Engineer: The target is a phage gp6-like head-tail connector protein: MNTNDLIAELLPKVKRHLRITWEYQDDEVKDMVEEGMAYFESIAGPCDFEQGLALTLLKDYCRYYWNGSVSFFEENYRHMLLNLQITNAKKRVER

The starting binder is a nanobody, numbered sequentially along its chain: QVQLVESGGGLVQPGRSLRLSCAASGYIFRFPAMAWYRQAPGKQRELVASITYKGKTNYADSVKGRFTISRDNGKNTVYLQMNSLKPEDTAVYYCNVVRQNYWGQGTQVTVSS

The two are predicted to dock like this:
């Protein structure tokens, strides 16, 4: 699945999380989702954003961003971010 | 704590150019969309230009074709190249992360004979 298809799959999930029921801001929401995915992959490597911890973190990142509070995200989610990093590192060290 | 420091403003004659810089520091400034705003005396702050992480740009109609926004993610810096300046471009210019409120002091641009 390419990035654009994944963002299209994520869009309704993120909109629901943010309580966005209108469509005229979909391009802005998609841009935010893409930026969030890039952020998490820069700190934790490849992520599965379709489910689990990475999806939960992405939705919460988008909520903080949309509400003007993104600078507090890392502080509030430090433990979950560490768990993401550990989980992804374990997946890369398969045996 | 995000800090944004604008620079590059000044007094110039109509038709000249200026390049504004916005140095960003602190948390999560590399990936979010960035924007330049301006506020003339007695007017509301208005969006001038924005740029996404991937380089997608948007411009106010009043500056299209004259202003160019760009970013250098390695330096955490956003630029506004302002060409063909007009007196109506006179304002304090601010940068910010889109949808966030990390307003600094801004940089004054004055276009006058």

How does it sit?

Analyst: All structures and effects here come from computation, not experiment. The nanobody lies against a mostly helical surface. In CDR1, Phe31 rests on target Ala38, Tyr39 and Ser42, and Pro32 on target Tyr65. CDR2 meets the target's acidic Asp31, Glu34 and Glu35. In CDR3, Arg99 forms a salt bridge with target Glu28, while Gln100 hydrogen-bonds to the target backbone.

Engineer: What would you anticipate from Thr52Pro with Tyr102Phe?

Analyst: A large predicted decline. Binder Thr52 touches target Asp31 and binder Tyr102 touches target Ser71, but the mutant has no reliable pose to compare. Proline may distort CDR2, though neither mutation is isolated. The starting design remains the template, our best so far.

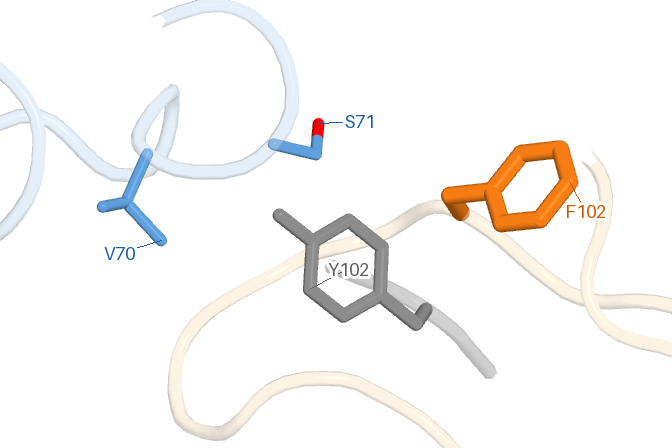
Tyr102Phe beside target Val70 and Ser71, with the old side chain gray, the new one orange and target residues blue. The close-ups each come from a single predicted structure, whose polar contacts are dashed; only those that persist from model to model count as bonds in the text.

Engineer: Would Thr52Ile with Tyr102Leu bind better or worse than the template?

Analyst: Worse, by prediction. Isoleucine still touches target Asp31, while leucine loses steady contact with target Ser71. That loss may matter, as may replacing a hydroxyl with hydrocarbon beside an acid.

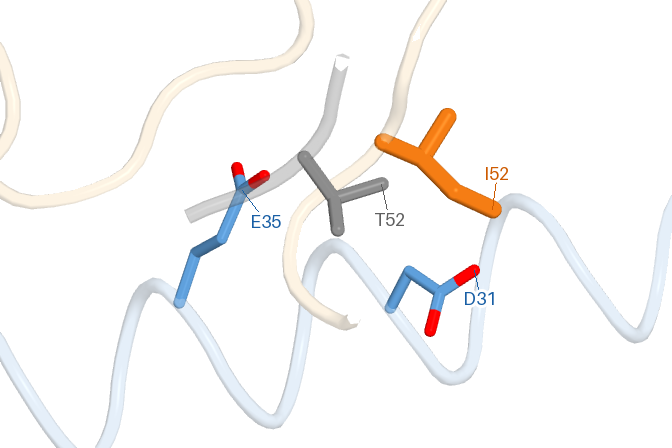
Thr52Ile with target Asp31 and Glu35.

Engineer: Does Phe31Tyr with Pro32Leu lose or gain affinity?

Analyst: It gains a great deal of predicted affinity. Binder Tyr31 keeps the same partners, while Leu32 reaches beyond target Tyr65 to Tyr61 and Val70. Binder Tyr27 also shifts toward target Tyr39 and Ser42. Leucine plausibly fills a hydrophobic patch better than proline, although the two mutations come together. This mutant becomes the template.

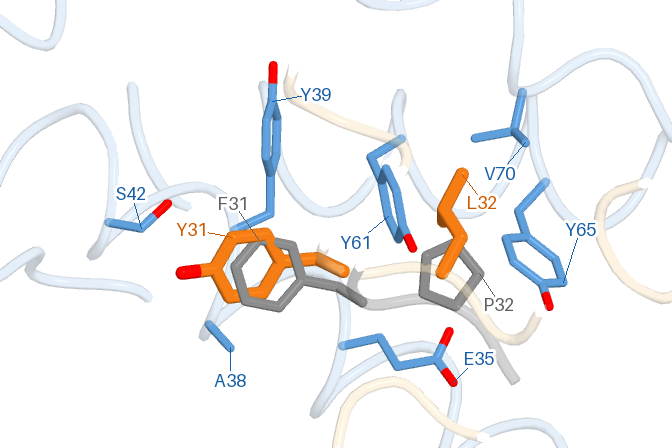
Phe31Tyr and Pro32Leu among target Ala38, Tyr39, Ser42, Tyr61, Tyr65 and Val70.

Engineer: What do you expect from Gly26Ser with Gln100Arg?

Analyst: A steep decline in modelled binding. Binder Gly26 only grazes target Glu74, but Gln100 hydrogen-bonds to the backbone of target Tyr65, Ser69 and Val70. A longer, charged arginine may not fit where that amide does, though the mutant cannot be placed with confidence.

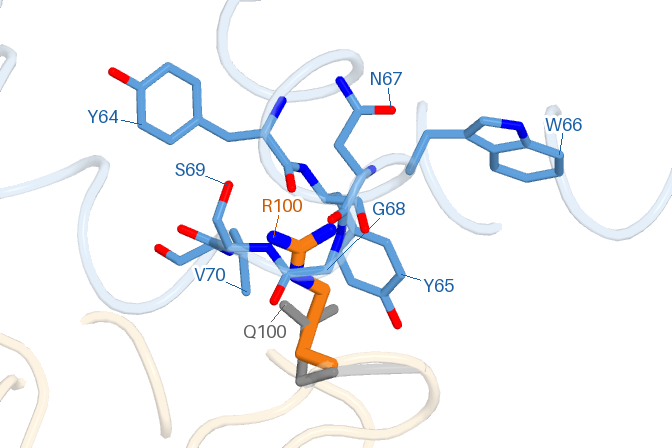
Gln100Arg laid onto the template's pose, near target Tyr65, Gly68, Ser69 and Val70.

Engineer: Is Tyr27Ser with Tyr102Trp better or worse?

Analyst: Much worse, as computed. Binder Tyr27 lies against target Tyr39, Ser42 and Ile43, whereas serine offers only a hydrogen bond to target Glu74. In this template Tyr102 rests on target Ser69 and Phe72, and tryptophan merely skims the surface. Lost aromatic packing at either site could contribute.

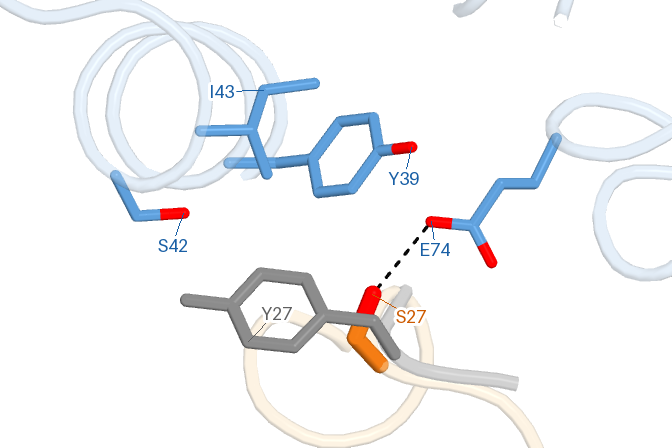
Tyr27Ser with target Tyr39, Ser42, Ile43 and Glu74.

Engineer: Does Ile28Met with Tyr31Phe gain or lose affinity?

Analyst: Neither, by prediction. Methionine keeps isoleucine's contacts with target Tyr39, Tyr61, Phe73 and Glu74, though the backbone hydrogen bond to Glu74 goes. Phenylalanine covers the same residues as tyrosine, suggesting that binder position 31 can do without the hydroxyl. The template stays.

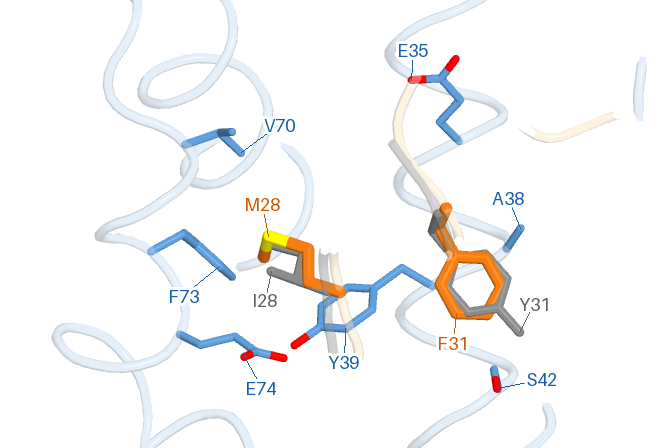
Ile28Met and Tyr31Phe near target Ala38, Tyr39, Ser42, Phe73 and Glu74.

Engineer: What would Tyr31Asn with Tyr102Glu do to binding?

Analyst: A large decline is predicted. Asparagine keeps target Ala38 and Tyr39 but loses Ser42, and glutamate keeps target Phe72 but loses Ser69. The binder's N-terminus picks up contacts, which apparently cannot make up for trading two rings for smaller polar groups.

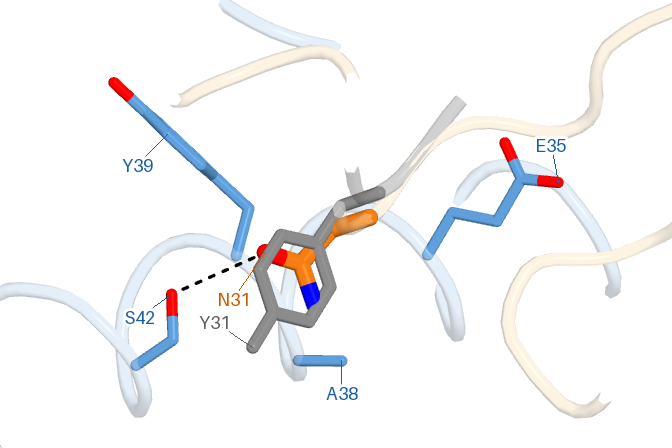
Tyr31Asn with target Glu35, Ala38, Tyr39 and Ser42.

Engineer: Would Val98Ala with Asn101Pro bind better or worse?

Analyst: Far worse in the model. Binder Val98 makes a backbone hydrogen bond to target Tyr65, which alanine hardly reaches. Binder Asn101 bonds to the backbone of target Asn67 and Gly68, while proline only leans on Gly68. Proline lacks both a backbone NH and a side-chain amide, which could explain those missing bonds.

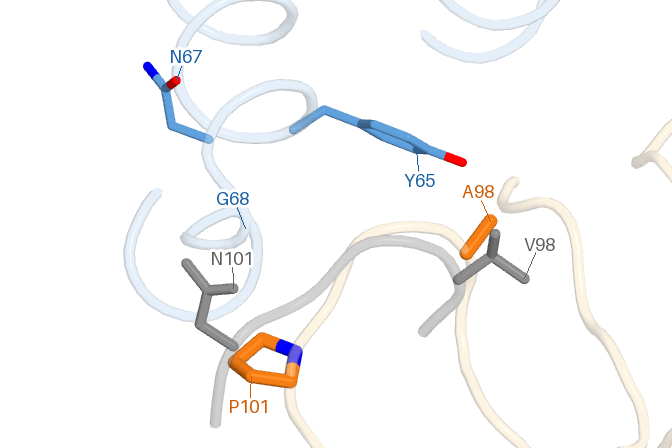
Asn101Pro and Val98Ala beside target Tyr65, Asn67 and Gly68.

Engineer: Does Tyr31Val with Tyr102Phe lose or gain affinity?

Analyst: It loses predicted affinity. Valine holds target Tyr39 but gives up Ala38 and Ser42, and phenylalanine holds target Phe72 without Ser69. Valine seems too short to span the helix face as a ring does.

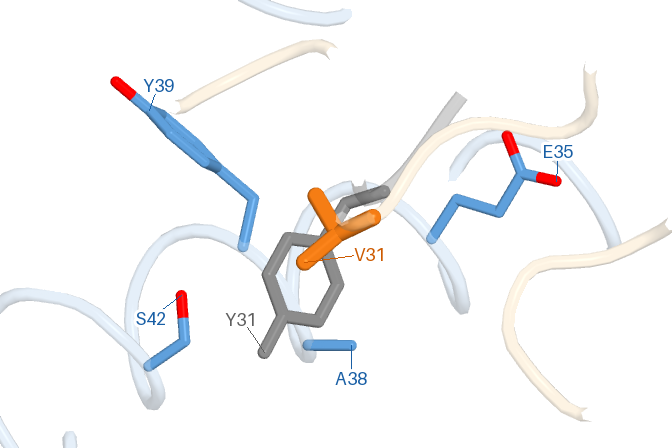
Tyr31Val with target Glu35, Ala38, Tyr39 and Ser42.

Engineer: What outcome would you anticipate for Phe29Leu with Tyr102Phe?

Analyst: A sharp computed decline. In the template, Phe29 touches target Ser71, next to the target residues under Tyr102. Both mutations look mild, yet no dependable pose emerges, and the contacts do not explain so large a drop.

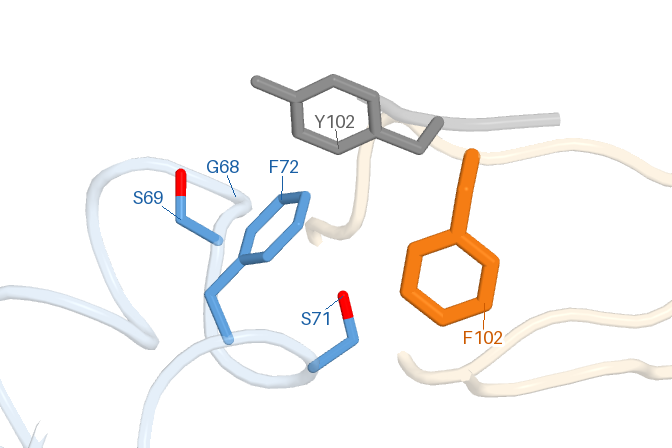
Tyr102Phe near target Gly68, Ser69, Ser71 and Phe72.

Engineer: Is Asn101Tyr with Tyr102Ser better or worse than the template?

Analyst: About the same, as predicted. The new tyrosine touches target Gly68 without asparagine's hydrogen bonds, and serine makes no lasting contact. Binder Gln1 and Val2 settle onto target Phe72 and Ser71, respectively, perhaps compensating. The template is unchanged.

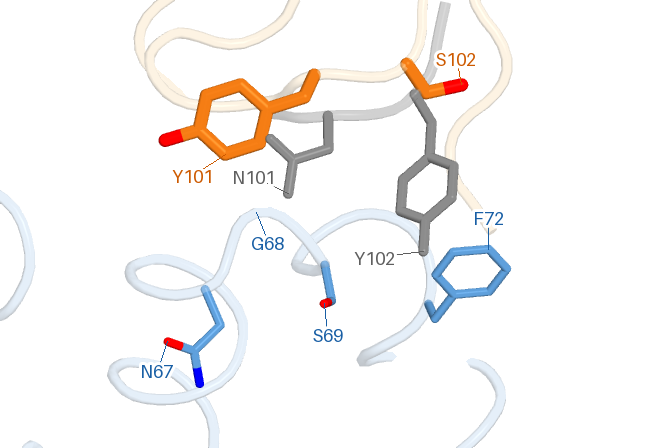
Asn101Tyr and Tyr102Ser with target Asn67, Gly68, Ser69 and Phe72.

Engineer: Does Tyr31Lys with Tyr102Phe gain or lose affinity?

Analyst: It is predicted to lose heavily, and its pose is uncertain. Lysine would put a flexible, charged chain where a ring covers target Ala38, Tyr39 and Ser42, probably a poor match for that uncharged patch. Every mutant carrying Tyr102Phe has declined, however, so lysine cannot take all the blame.

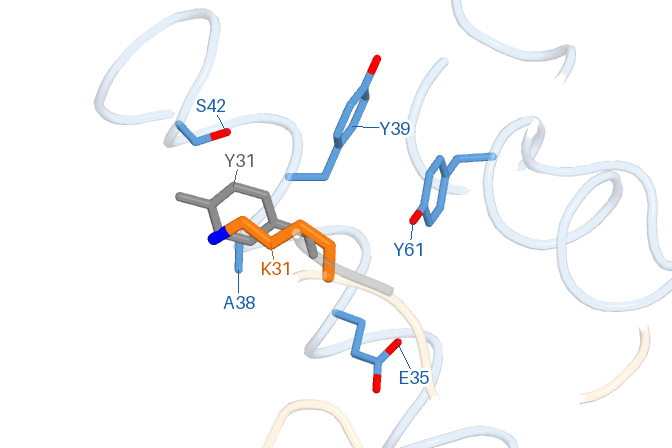
Tyr31Lys near target Glu35, Ala38, Tyr39, Ser42 and Tyr61.

Engineer: What do you expect from Lys54Phe with Tyr102Asn?

Analyst: Essentially no change in computed binding. Binder Lys54 trades its salt bridge with target Glu34 for phenylalanine packing against Glu34 and Glu35, while Asn102 finds no steady partner. A salt bridge between binder Lys56 and target Asp31, along with added backbone hydrogen bonds, may offset the losses. Neither mutation is kept.

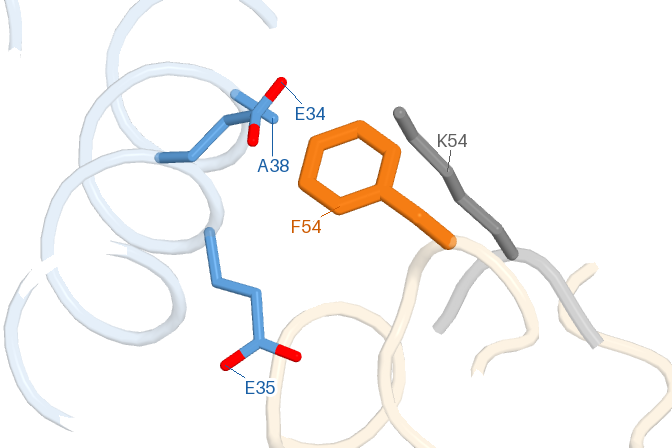
Lys54Phe beside target Glu34, Glu35 and Ala38.

Engineer: Would Tyr31Asp with Leu32Val bind better or worse?

Analyst: Much worse, by prediction, with no trustworthy pose. The two template residues cover a largely hydrophobic surface including target Tyr39, Tyr61, Tyr65 and Val70. Aspartate brings negative charge near target Glu35 and valine has less reach than leucine, so either could weaken the fit.

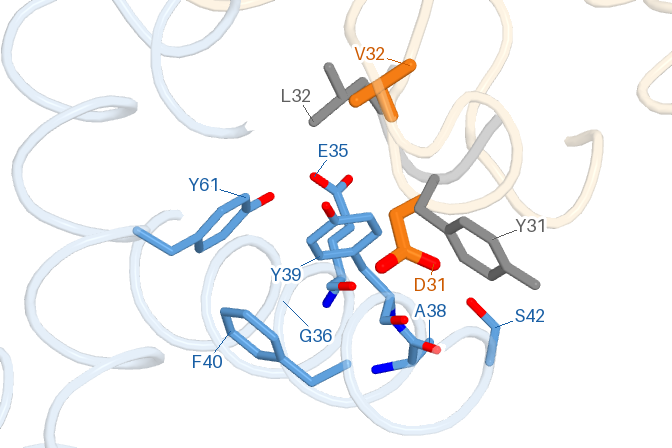
Tyr31Asp and Leu32Val laid onto the template's pose, near target Glu35, Ala38, Tyr39, Ser42 and Tyr61.

Engineer: Does Arg99Leu with Tyr102Trp lose or gain affinity?

Analyst: It loses much of its modelled affinity. Leucine still touches target Tyr65 but cannot reproduce arginine's salt bridge to target Glu28 or its hydrogen bond to the backbone of target Trp66. The new tryptophan makes only glancing contact, and binder Asn101 loses its hold too, suggesting that this stretch of CDR3 loosens.

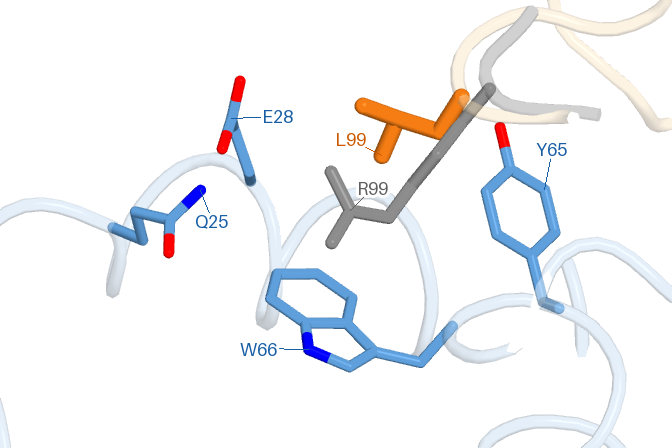
Arg99Leu with target Gln25, Glu28, Tyr65 and Trp66.

Engineer: What would you anticipate from Ile28Val with Tyr102Leu?

Analyst: A predicted decline. Valine, one carbon smaller, keeps target Tyr39 and Glu74 but no longer reaches Tyr61 or Phe73. Binder Leu32 also slips off target Tyr61 and Val70, and the new leucine only brushes target Ser71. Thinner hydrophobic packing is a plausible cause.

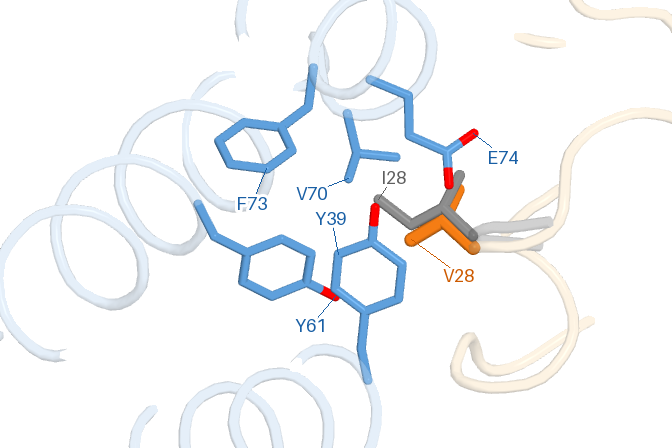
Ile28Val among target Tyr39, Tyr61, Val70, Phe73 and Glu74.

Engineer: Would Tyr31Phe with Val98Ile bind better or worse?

Analyst: Far better, as computed, and it becomes the template. Phenylalanine keeps target Ala38, Tyr39 and Ser42. Isoleucine loses valine's backbone hydrogen bond and scarcely meets target Tyr65, while binder Gln3 gains contact with target Ser71. These contacts do not explain the gain. Tyr31Phe was neutral alongside Ile28Met, which hints at a role for Val98Ile without isolating it.

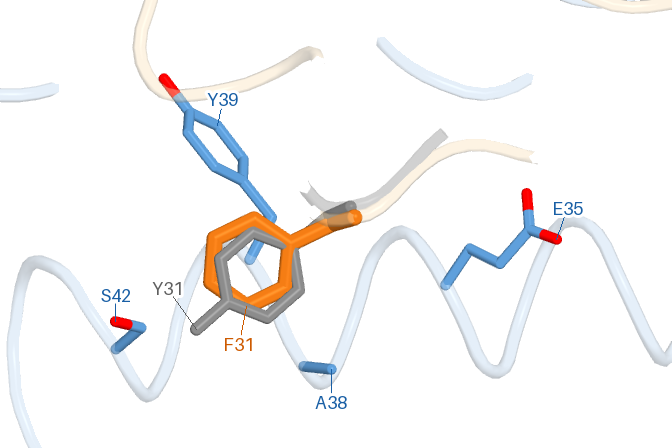
Tyr31Phe with target Glu35, Ala38, Tyr39 and Ser42.

Engineer: Which design is best overall?

Analyst: That latest template: QVQLVESGGGLVQPGRSLRLSCAASGYIFRFLAMAWYRQAPGKQRELVASITYKGKTNYADSVKGRFTISRDNGKNTVYLQMNSLKPEDTAVYYCNVIRQNYWGQGTQVTVSS

It differs from the start only by Pro32Leu and Val98Ile, since position 31 has returned to phenylalanine. It is predicted to bind far better than the start, with a confidently modelled interface.

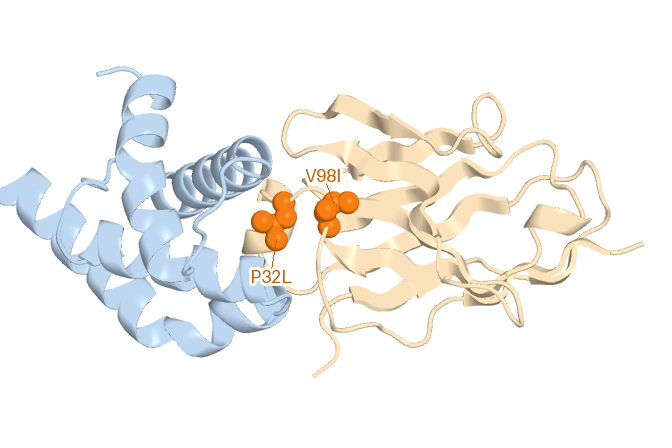
The final complex, with the target pale blue, the binder pale orange and side chains that differ from the start as orange spheres.

Engineer: What does this target want from a binder?

Analyst: The predictions favor a large hydrophobic face on CDR1: Tyr27 and an aromatic ring at 31 over target Tyr39 and Ser42, isoleucine or methionine at 28, and Leu32 against target Tyr61, Tyr65 and Val70. In CDR3 they favor Ile98, Arg99 to pair with target Glu28, and the Gln100 amide to bond with the target backbone. Binder positions 54, 101 and 102 tolerate some changes when other contacts appear, though no mutant replacing Tyr102 improves.

Because the mutations come in pairs, single-position lessons remain inferences. The predictions argue against small or charged residues at binder position 31, shorter side chains at 27, 28, 32 or 98, proline at 52 or 101, and giving up the polar contacts of Arg99 and Gln100.